Fitting a nanobody to a Bacillaceae immunity protein

The site on this Immunity protein 40 domain-containing protein from Bacillaceae posed a mixed chemical problem. Acidic side chains lay among hydrophobic ones and exposed backbone, so a binder had to cover nonpolar surface without stranding polar groups away from water.

Target: MTIEENLYEKYSKITHVSAGELYFDKNIAVDFIEQCTELGIAIIGVEFFYIKKNGIIPVIPPNGIDTSDILEENVDWKEVLKKCNSFAHSVILKEFSNNSDQYCIFITFDKAEWKKK

Starting nanobody: EVQLVESGGGLVRAGGSLRLSCAASLRSPSDLINVMGWFRQDPGKEREFVAAINWIGGIASYPDSVKGRFTISKDNARNAVYLQMNNLKPEDTAVYYCAVRLRFRRRSAEFPYWGQGTQVTVSS

Co-folded model of the target and the binder:
């Protein structure tokens, strides 16, 4: 199992899992970001949802982030990790402070996937 | 942009097995798979979720109606997913669709890319 596979398995036991996605509440989300940072895994996307009896409903207008452009910058992996994960952390804190009933998903990216040219 | 090519459907007796395959063709290195899955649909009804696998973490999800009978798996090198369907029942008869969600430019939990569908028919 890859580092990411082990990470996702751990959190799948304490998050809402639906259609292959892990939905994080605020406290678990912050913990996940810290673990990704310790493991050297970048967070390149965050998206927010409501979990209702009739389904999982995306927040409209969209309030998520996509920091995948940082992967194309002339910086090393340490800087990619710092930029991506600190931005994800700030977005999580901001969004959940005003919307405690929301959940988020994460898009992660491992250095092994990184094709630097 | 993603193209999905499904295969493996057919006619099988109740209690039998089928294995569906779906390969994704990605046009760009920035087109990275997030989740791939299978849905099924009877005519005139809404599509029903059948199975999904997280491409990153390998976590699979199933509804109760197929749990224990169906298994989704992935092949990252081929950008492909498979659905092993065991102990098939007549109520499993449907058109099965492969679907994918990419890691970037996503706006919802919905699957924006779909295959053409493959018919599975389970006779009594």
């Amino acid at each position: 199992m890859t580092i990411e596979e082990n990470l996702y398995e751990k959190y799948s036991k304490i998050t809402h899992v639906s259609a292959g996605e892990l939905y994080f509440d605020k406290n678990i989300a912050v913990d996940f970001i810290e673990q990704c940072t310790e493991l050297g895994i970048a967070i390149i996307g965050v998206e927010f949802f409501y979990i209702k009896k009739n389904g999982i409903i995306p927040v409209i207008p969209p309030n998520g982030i996509d920091t995948s452009d940082i992967l194309e910058e002339n910086v090393d992996w340490k800087e990619v990790l710092k930029k991506c994960n600190s931005f994800a952390h700030s977005v999580i804190l901001k969004e959940f402070s005003n919307n405690s009933d929301q959940y988020c998903i994460f898009i992660t990216f491992d250095k092994a996937e990184w094709k630097k040219k | 942009e993603v193209q999905l090519v499904e295969s493996g459907g057919g006619l099988v007796r109740a209690g039998g097995s089928l294995r569906l395959s779906c390969a994704a063709s990605l046009r760009s290195p920035s087109d990275l798979i997030n989740v791939m899955g299978w849905f099924r649909q009877d005519p005139g009804k809404e599509r029903e979720f059948v199975a999904a696998i997280n491409w990153i973490g390998g976590i699979a999800s199933y509804p109760d109606s197929v749990k224990g009978r169906f298994t989704i798996s992935k092949d990252n090198a081929r950008n492909a997913v498979y659905l092993q369907m065991n102990n098939l029942k007549p109520e499993d008869t449907a058109v099965y669709y492969c679907a994918v969600r990419l890691r970037f430019r996503r706006r919802s939990a919905e699957f924006p890319y779909w295959g053409q569908g493959t018919q599975v028919t389970v006779s009594s």

Every structure and outcome here was computed, and nothing was measured. Numbering is sequential along each chain and follows no antibody scheme.

At the start, the nanobody's CDR2 lay across target Y8, A19 and G20, CDR1 touched target E21 and F109, and CDR3 brought arginines to target E21 and E113. Each step was compared with the working design, the best so far, and its swaps were carried forward only if it ranked better.

Step 1 was F104G in CDR3, where the phenylalanine rested against target I44 and S68. The variant ranked worse. Glycine only grazed target D66 and I107, which suggested that the ring had supplied useful packing.

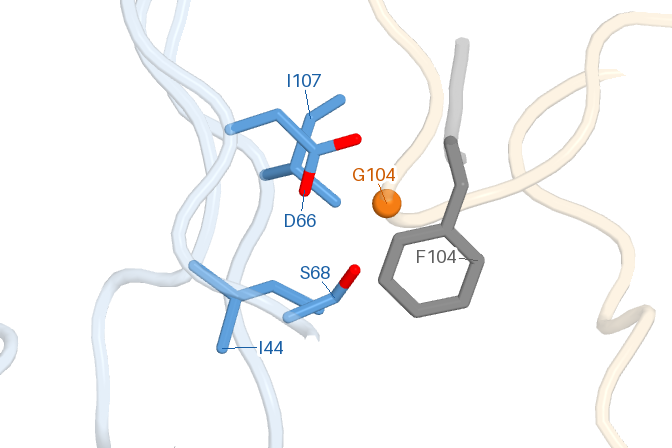
F104G near target I44, D66, S68 and I107, with the old side chain gray, the new one orange and target residues blue. In every panel, a dashed line is a polar contact in that particular model; only those that persist from model to model count as bonds in the text.

Step 2 tried S61R in CDR2. The serine touched target A19 and hydrogen-bonded to the backbone of G20. The swap was predicted to be very damaging, and no reliable pose emerged. Arginine was probably too long for a position so close to the target's backbone.

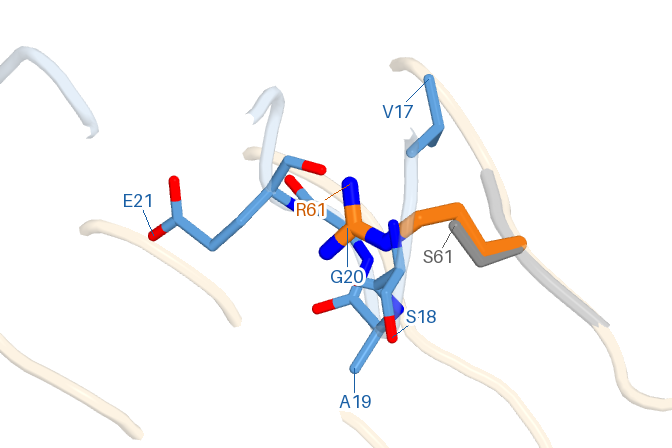
S61R laid onto the earlier design's pose, beside target V17 through E21.

Step 3 replaced the same serine, beside target A19 and G20, through S61T. This was predicted to be tolerated, with no real gain, so serine stayed. Threonine preserved both the contact and the hydrogen bond, consistent with a preference for a small hydroxyl side chain.

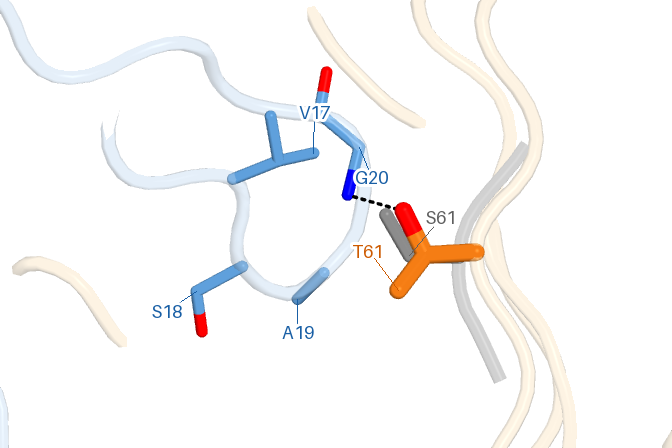
S61T beside target V17, S18, A19 and G20.

Step 4 combined V35I in CDR1 with R101D and F111Y in CDR3. The valine lay against target G20 and E21, the arginine formed a salt bridge with E21, and the phenylalanine brushed A19. The modelled interaction got much weaker, and the nanobody could not be placed with confidence. Aspartate facing target E21 may have caused repulsion, but the three swaps were not separated.

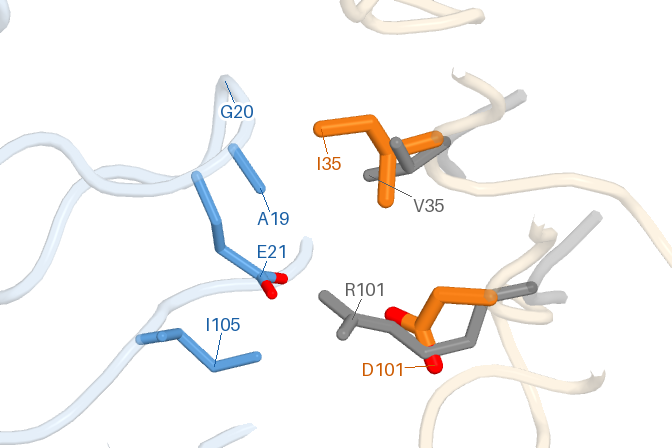
V35I and R101D near target A19, G20, E21 and I105.

In step 5, A52D changed a CDR2 alanine that sat against target A19. It ranked far worse and gave no dependable pose. A snug nonpolar contact probably offered a carboxylate neither room nor a partner to compensate for lost water.

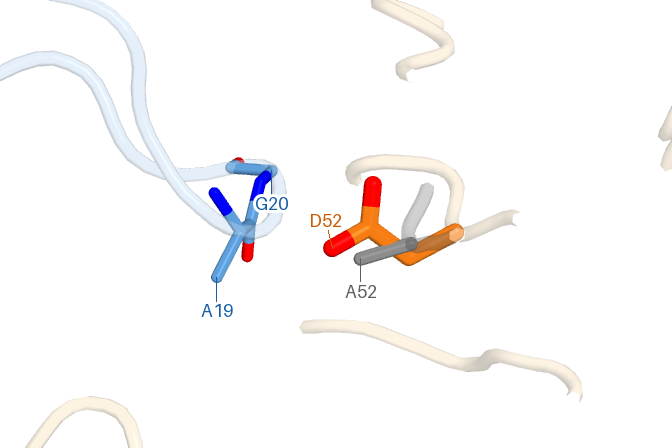
A52D beside target A19 and G20.

Step 6 made G57K in CDR2, where the glycine skimmed target E4, E5 and Y8. The swap was predicted to diminish binding. Lysine reached target Y8, E21 and the backbone of F106, but binder N54 and I56 both lost their packing against Y8. The new bonds apparently did not repay the disturbance to neighbors.

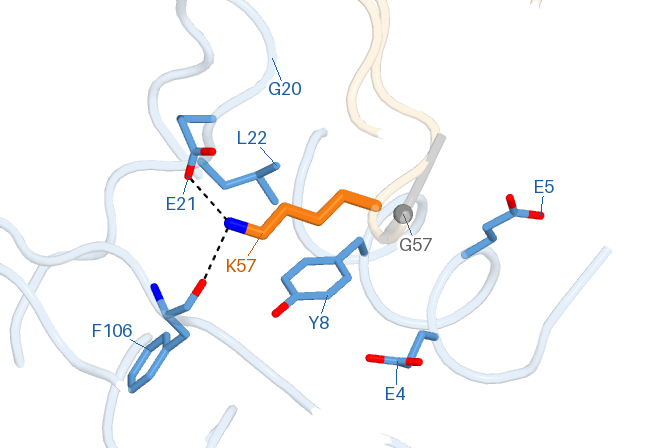
G57K among target E4, E5, Y8, E21 and F106.

Step 7 changed all three loops with N34R, I56K and S108F. The asparagine had lightly contacted target E21 and I107, the isoleucine E4 and Y8 more firmly, and the serine P58. The variant ranked better and became the working design. R34 formed salt bridges with target E21 and E47 and lay along I107, K56 paired with target E4, D110 and E113, and F108 met target P62. Positive charge among these acids was a plausible reason, though the gain belonged to the set.

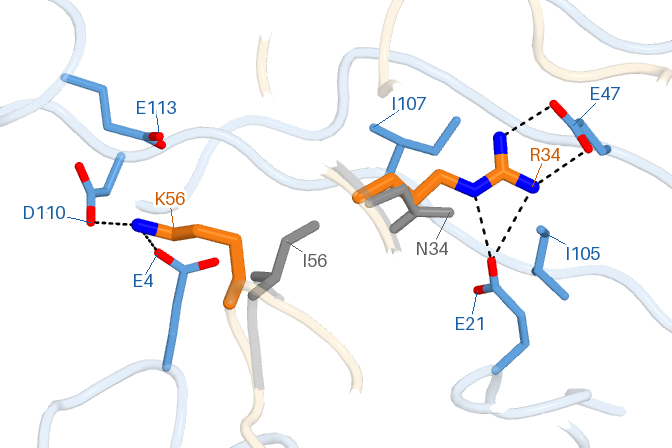
I56K and N34R with target E4, E21, E47, I107, D110 and E113.

Step 8 joined K56Y, G57E and F108I. The lysine had held target E4, D110 and E113, the glycine lay near E4, E5 and Y8, and the phenylalanine touched P62. Predicted binding fell sharply, leaving no trustworthy pose. Removing a positive charge and adding a negative one beside an acidic patch probably contributed.

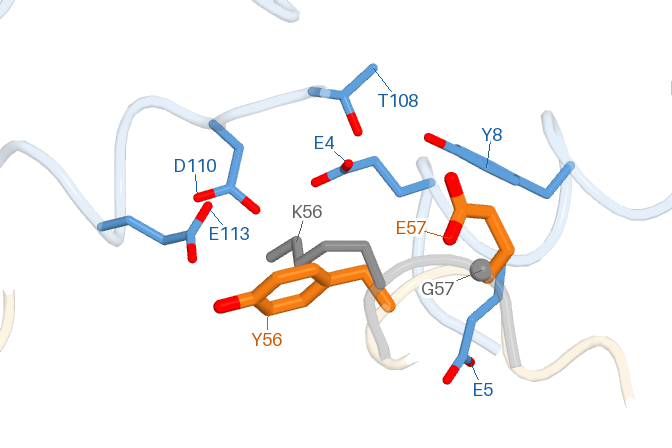
K56Y and G57E laid onto the earlier design's pose, near target E4, E5, Y8, D110 and E113.

Step 9 was G57A alone, adding a methyl group where glycine skirted target E4, E5 and Y8. It ranked far worse. Alanine touched Y8, while binder N54 lost that contact and binder K74 lost its salt bridge to target E5. The loop may have needed glycine's small size or its unusual backbone freedom.

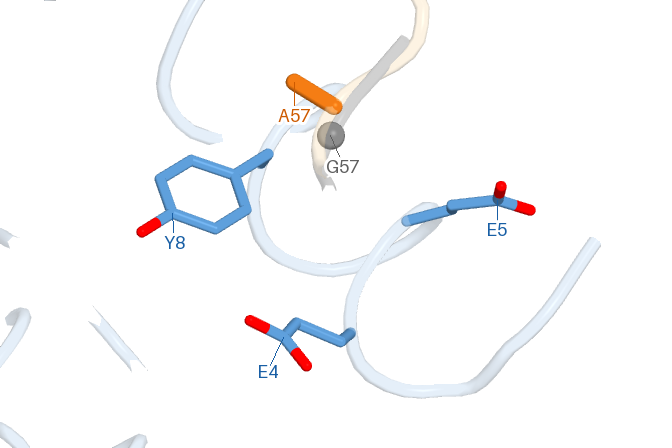
G57A beside target E4, E5 and Y8.

Step 10 brought together S30G, K56I and F108A. The CDR1 serine had no lasting target contact, the lysine paired with target E4, D110 and E113, and the phenylalanine touched P62. The modelled interaction got weaker. I56 returned to target E4 and Y8 without salt bridges, A108 met target F49, and binder R34 lost target E47. The lost charge pairing was a likely cause, though not an isolated one.

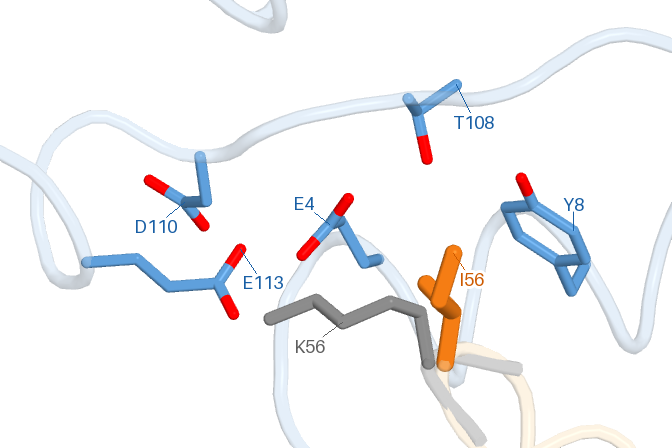
K56I near target E4, Y8, T108, D110 and E113.

In step 11, V35T replaced the CDR1 valine lying against target G20 and E21. This was predicted to boost binding and was kept. Threonine hydrogen-bonded to E21, and binder R101 gained a bond to the backbone of target A19. A side chain of nearly the same shape, now carrying a hydroxyl, seemed better suited to the neighboring acid.

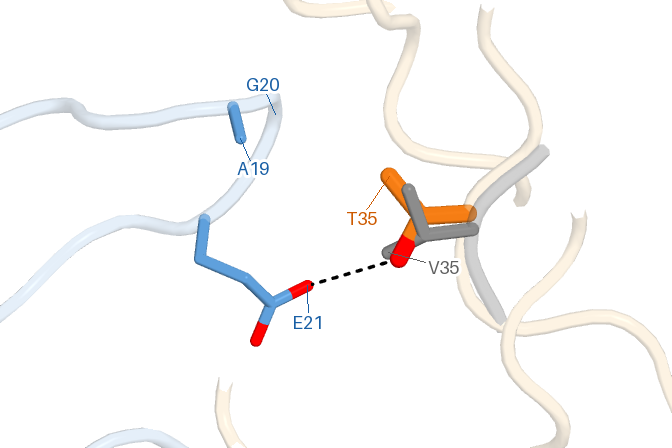
V35T beside target A19, G20 and E21.

Step 12 repeated G57A on the new working design, whose glycine still just reached target E4, E5 and Y8. Again the swap was predicted to be very damaging. Alanine took over the Y8 contact from binder N54, and binder I59 came away from target E9 and S12. As with lysine, a side chain here appeared to unseat CDR2.

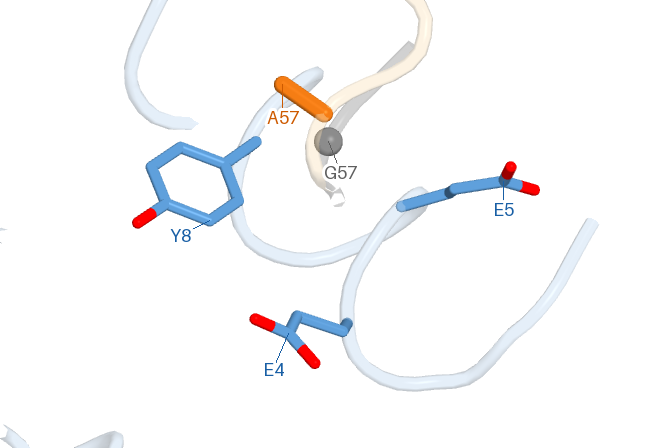
G57A with target E4, E5 and Y8.

Step 13 tried P112L at a CDR3 proline that made no persistent contact with the target. The modelled interaction got stronger, and the swap was carried forward. Leucine had no regular partner either, but the pose shifted. Binder R34 gained target I105, and K56 gained target Y8 and the backbone of T108 while losing its salt bridge to E4. Binder T35 lost its hydrogen bond to target E21, and L32 left target F109. Direct contacts did not explain the gain; removing proline may have let the loop settle differently.

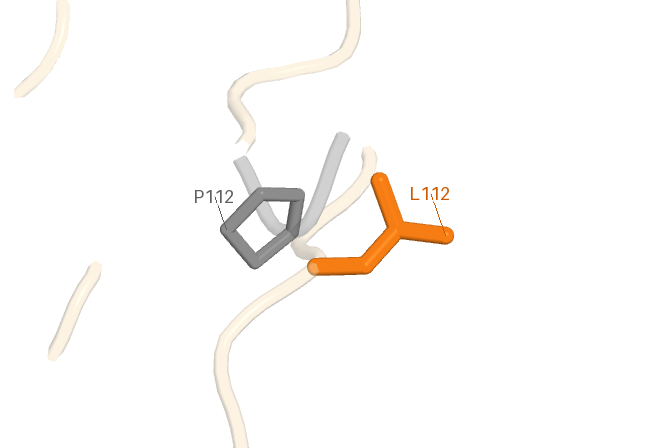
P112L, with no target residue close enough to be drawn.

Step 14 made N54M in CDR2, where asparagine touched target Y8 and hydrogen-bonded to the backbone of G20. The variant ranked far worse. Methionine contacted target Y8, G20 and L22 without that bond, the pose moved, and binder R34 lost target E47 and I105. Extra nonpolar contact seemed a poor substitute for a short polar anchor.

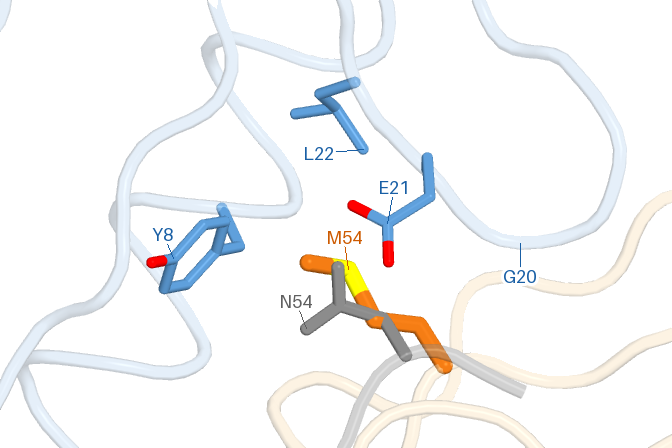
N54M among target Y8, G20, E21 and L22.

Step 15 combined T35V, K56I and R105H. The threonine lay against target E21, the lysine engaged E4, Y8, T108 and E113, and the CDR3 arginine paired with D66. Together the swaps were predicted to diminish binding greatly. In a shifted pose, V35 touched target G20, I56 retained only E4 and Y8, and H105 had no consistent partner. Losing salt bridges from two loops probably mattered, but no single swap could be blamed.

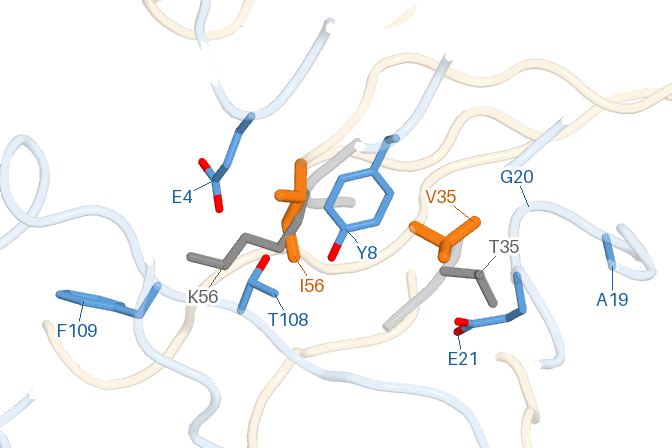
K56I and T35V near target E4, Y8, G20, E21 and T108.

Step 16 was the reversion R34N. The arginine had bridged target E21 and E47 while lying over I105 and I107. The modelled interaction got far weaker. Asparagine managed only a hydrogen bond to E21, and as the pose moved, binder K56 lost target Y8 and T108. This isolated the value of arginine, whose length and charge probably served both the isoleucines and the acids.

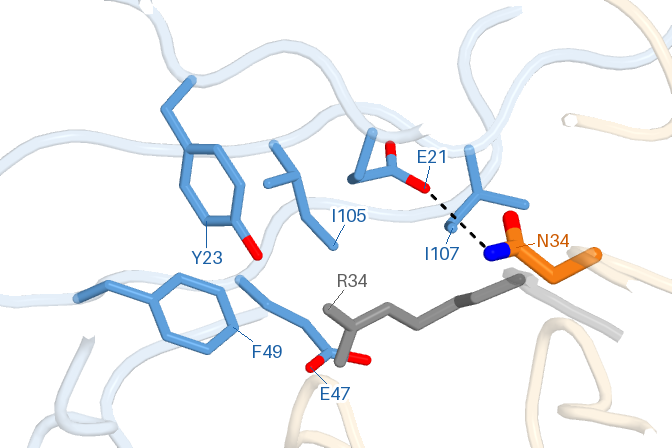
R34N near target E21, E47, I105 and I107.

Step 17 tried L32I in CDR1, where leucine made only glancing contact with target I44 and I107. It ranked far worse. Isoleucine settled against I107, but binder R34 lost target I105, and binder R103 and F104 lost hydrogen bonds to target S68 and E47, respectively. Branching nearer the backbone may have displaced neighbors, although the contacts hardly explained so large a drop.

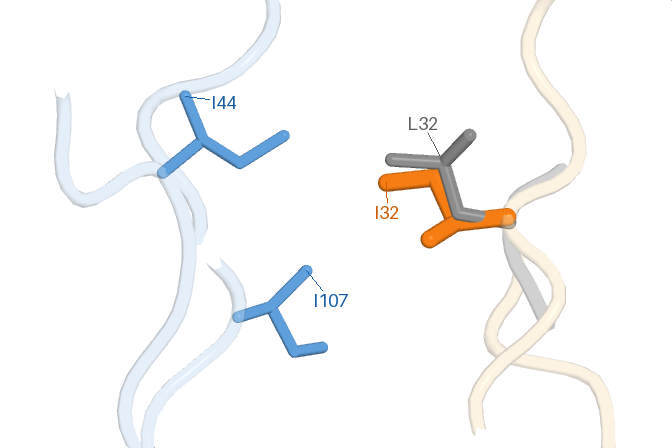
L32I beside target I44 and I107.

The best design was the one from step 13, carrying N34R, V35T, I56K, S108F and P112L. It ranked far better than the start, and its interface was predicted with confidence.

Final nanobody: EVQLVESGGGLVRAGGSLRLSCAASLRSPSDLIRTMGWFRQDPGKEREFVAAINWKGGIASYPDSVKGRFTISKDNARNAVYLQMNNLKPEDTAVYYCAVRLRFRRRFAEFLYWGQGTQVTVSS

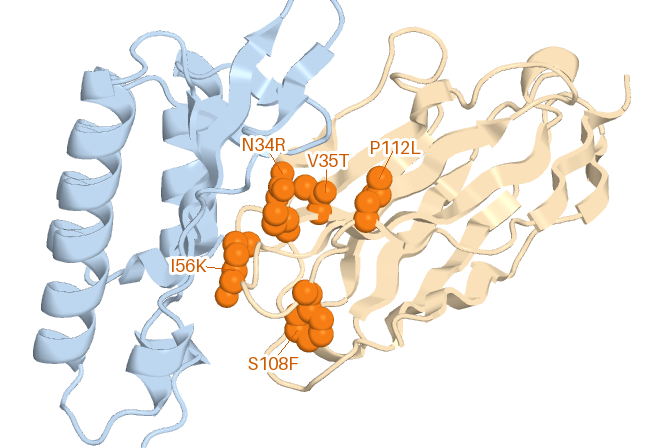
The whole final complex, with the target pale blue, the binder pale orange and side chains that differ from the start as orange spheres.

The predictions favored long, positive side chains placed at the target's acids. The clearest case was binder R34, spanning target E21 and E47 over I105 and I107. Binder K56 near target E113 and R105 near target D66 fitted the pattern, though they were changed only alongside other swaps. Around target A19, G20 and E21, the preference was for compact binder residues: threonine at 35, alanine at 52, asparagine at 54, and serine or threonine at 61. Phenylalanine was favored over glycine at binder 104, leucine over isoleucine at 32, and leucine over proline at 112, away from direct contact.

The predictions disfavored arginine at binder 61, methionine at 54, and every variant that introduced an acid at the interface. They also favored leaving binder G57 alone, since both alanine and lysine gained contacts of their own there while costing neighboring residues theirs.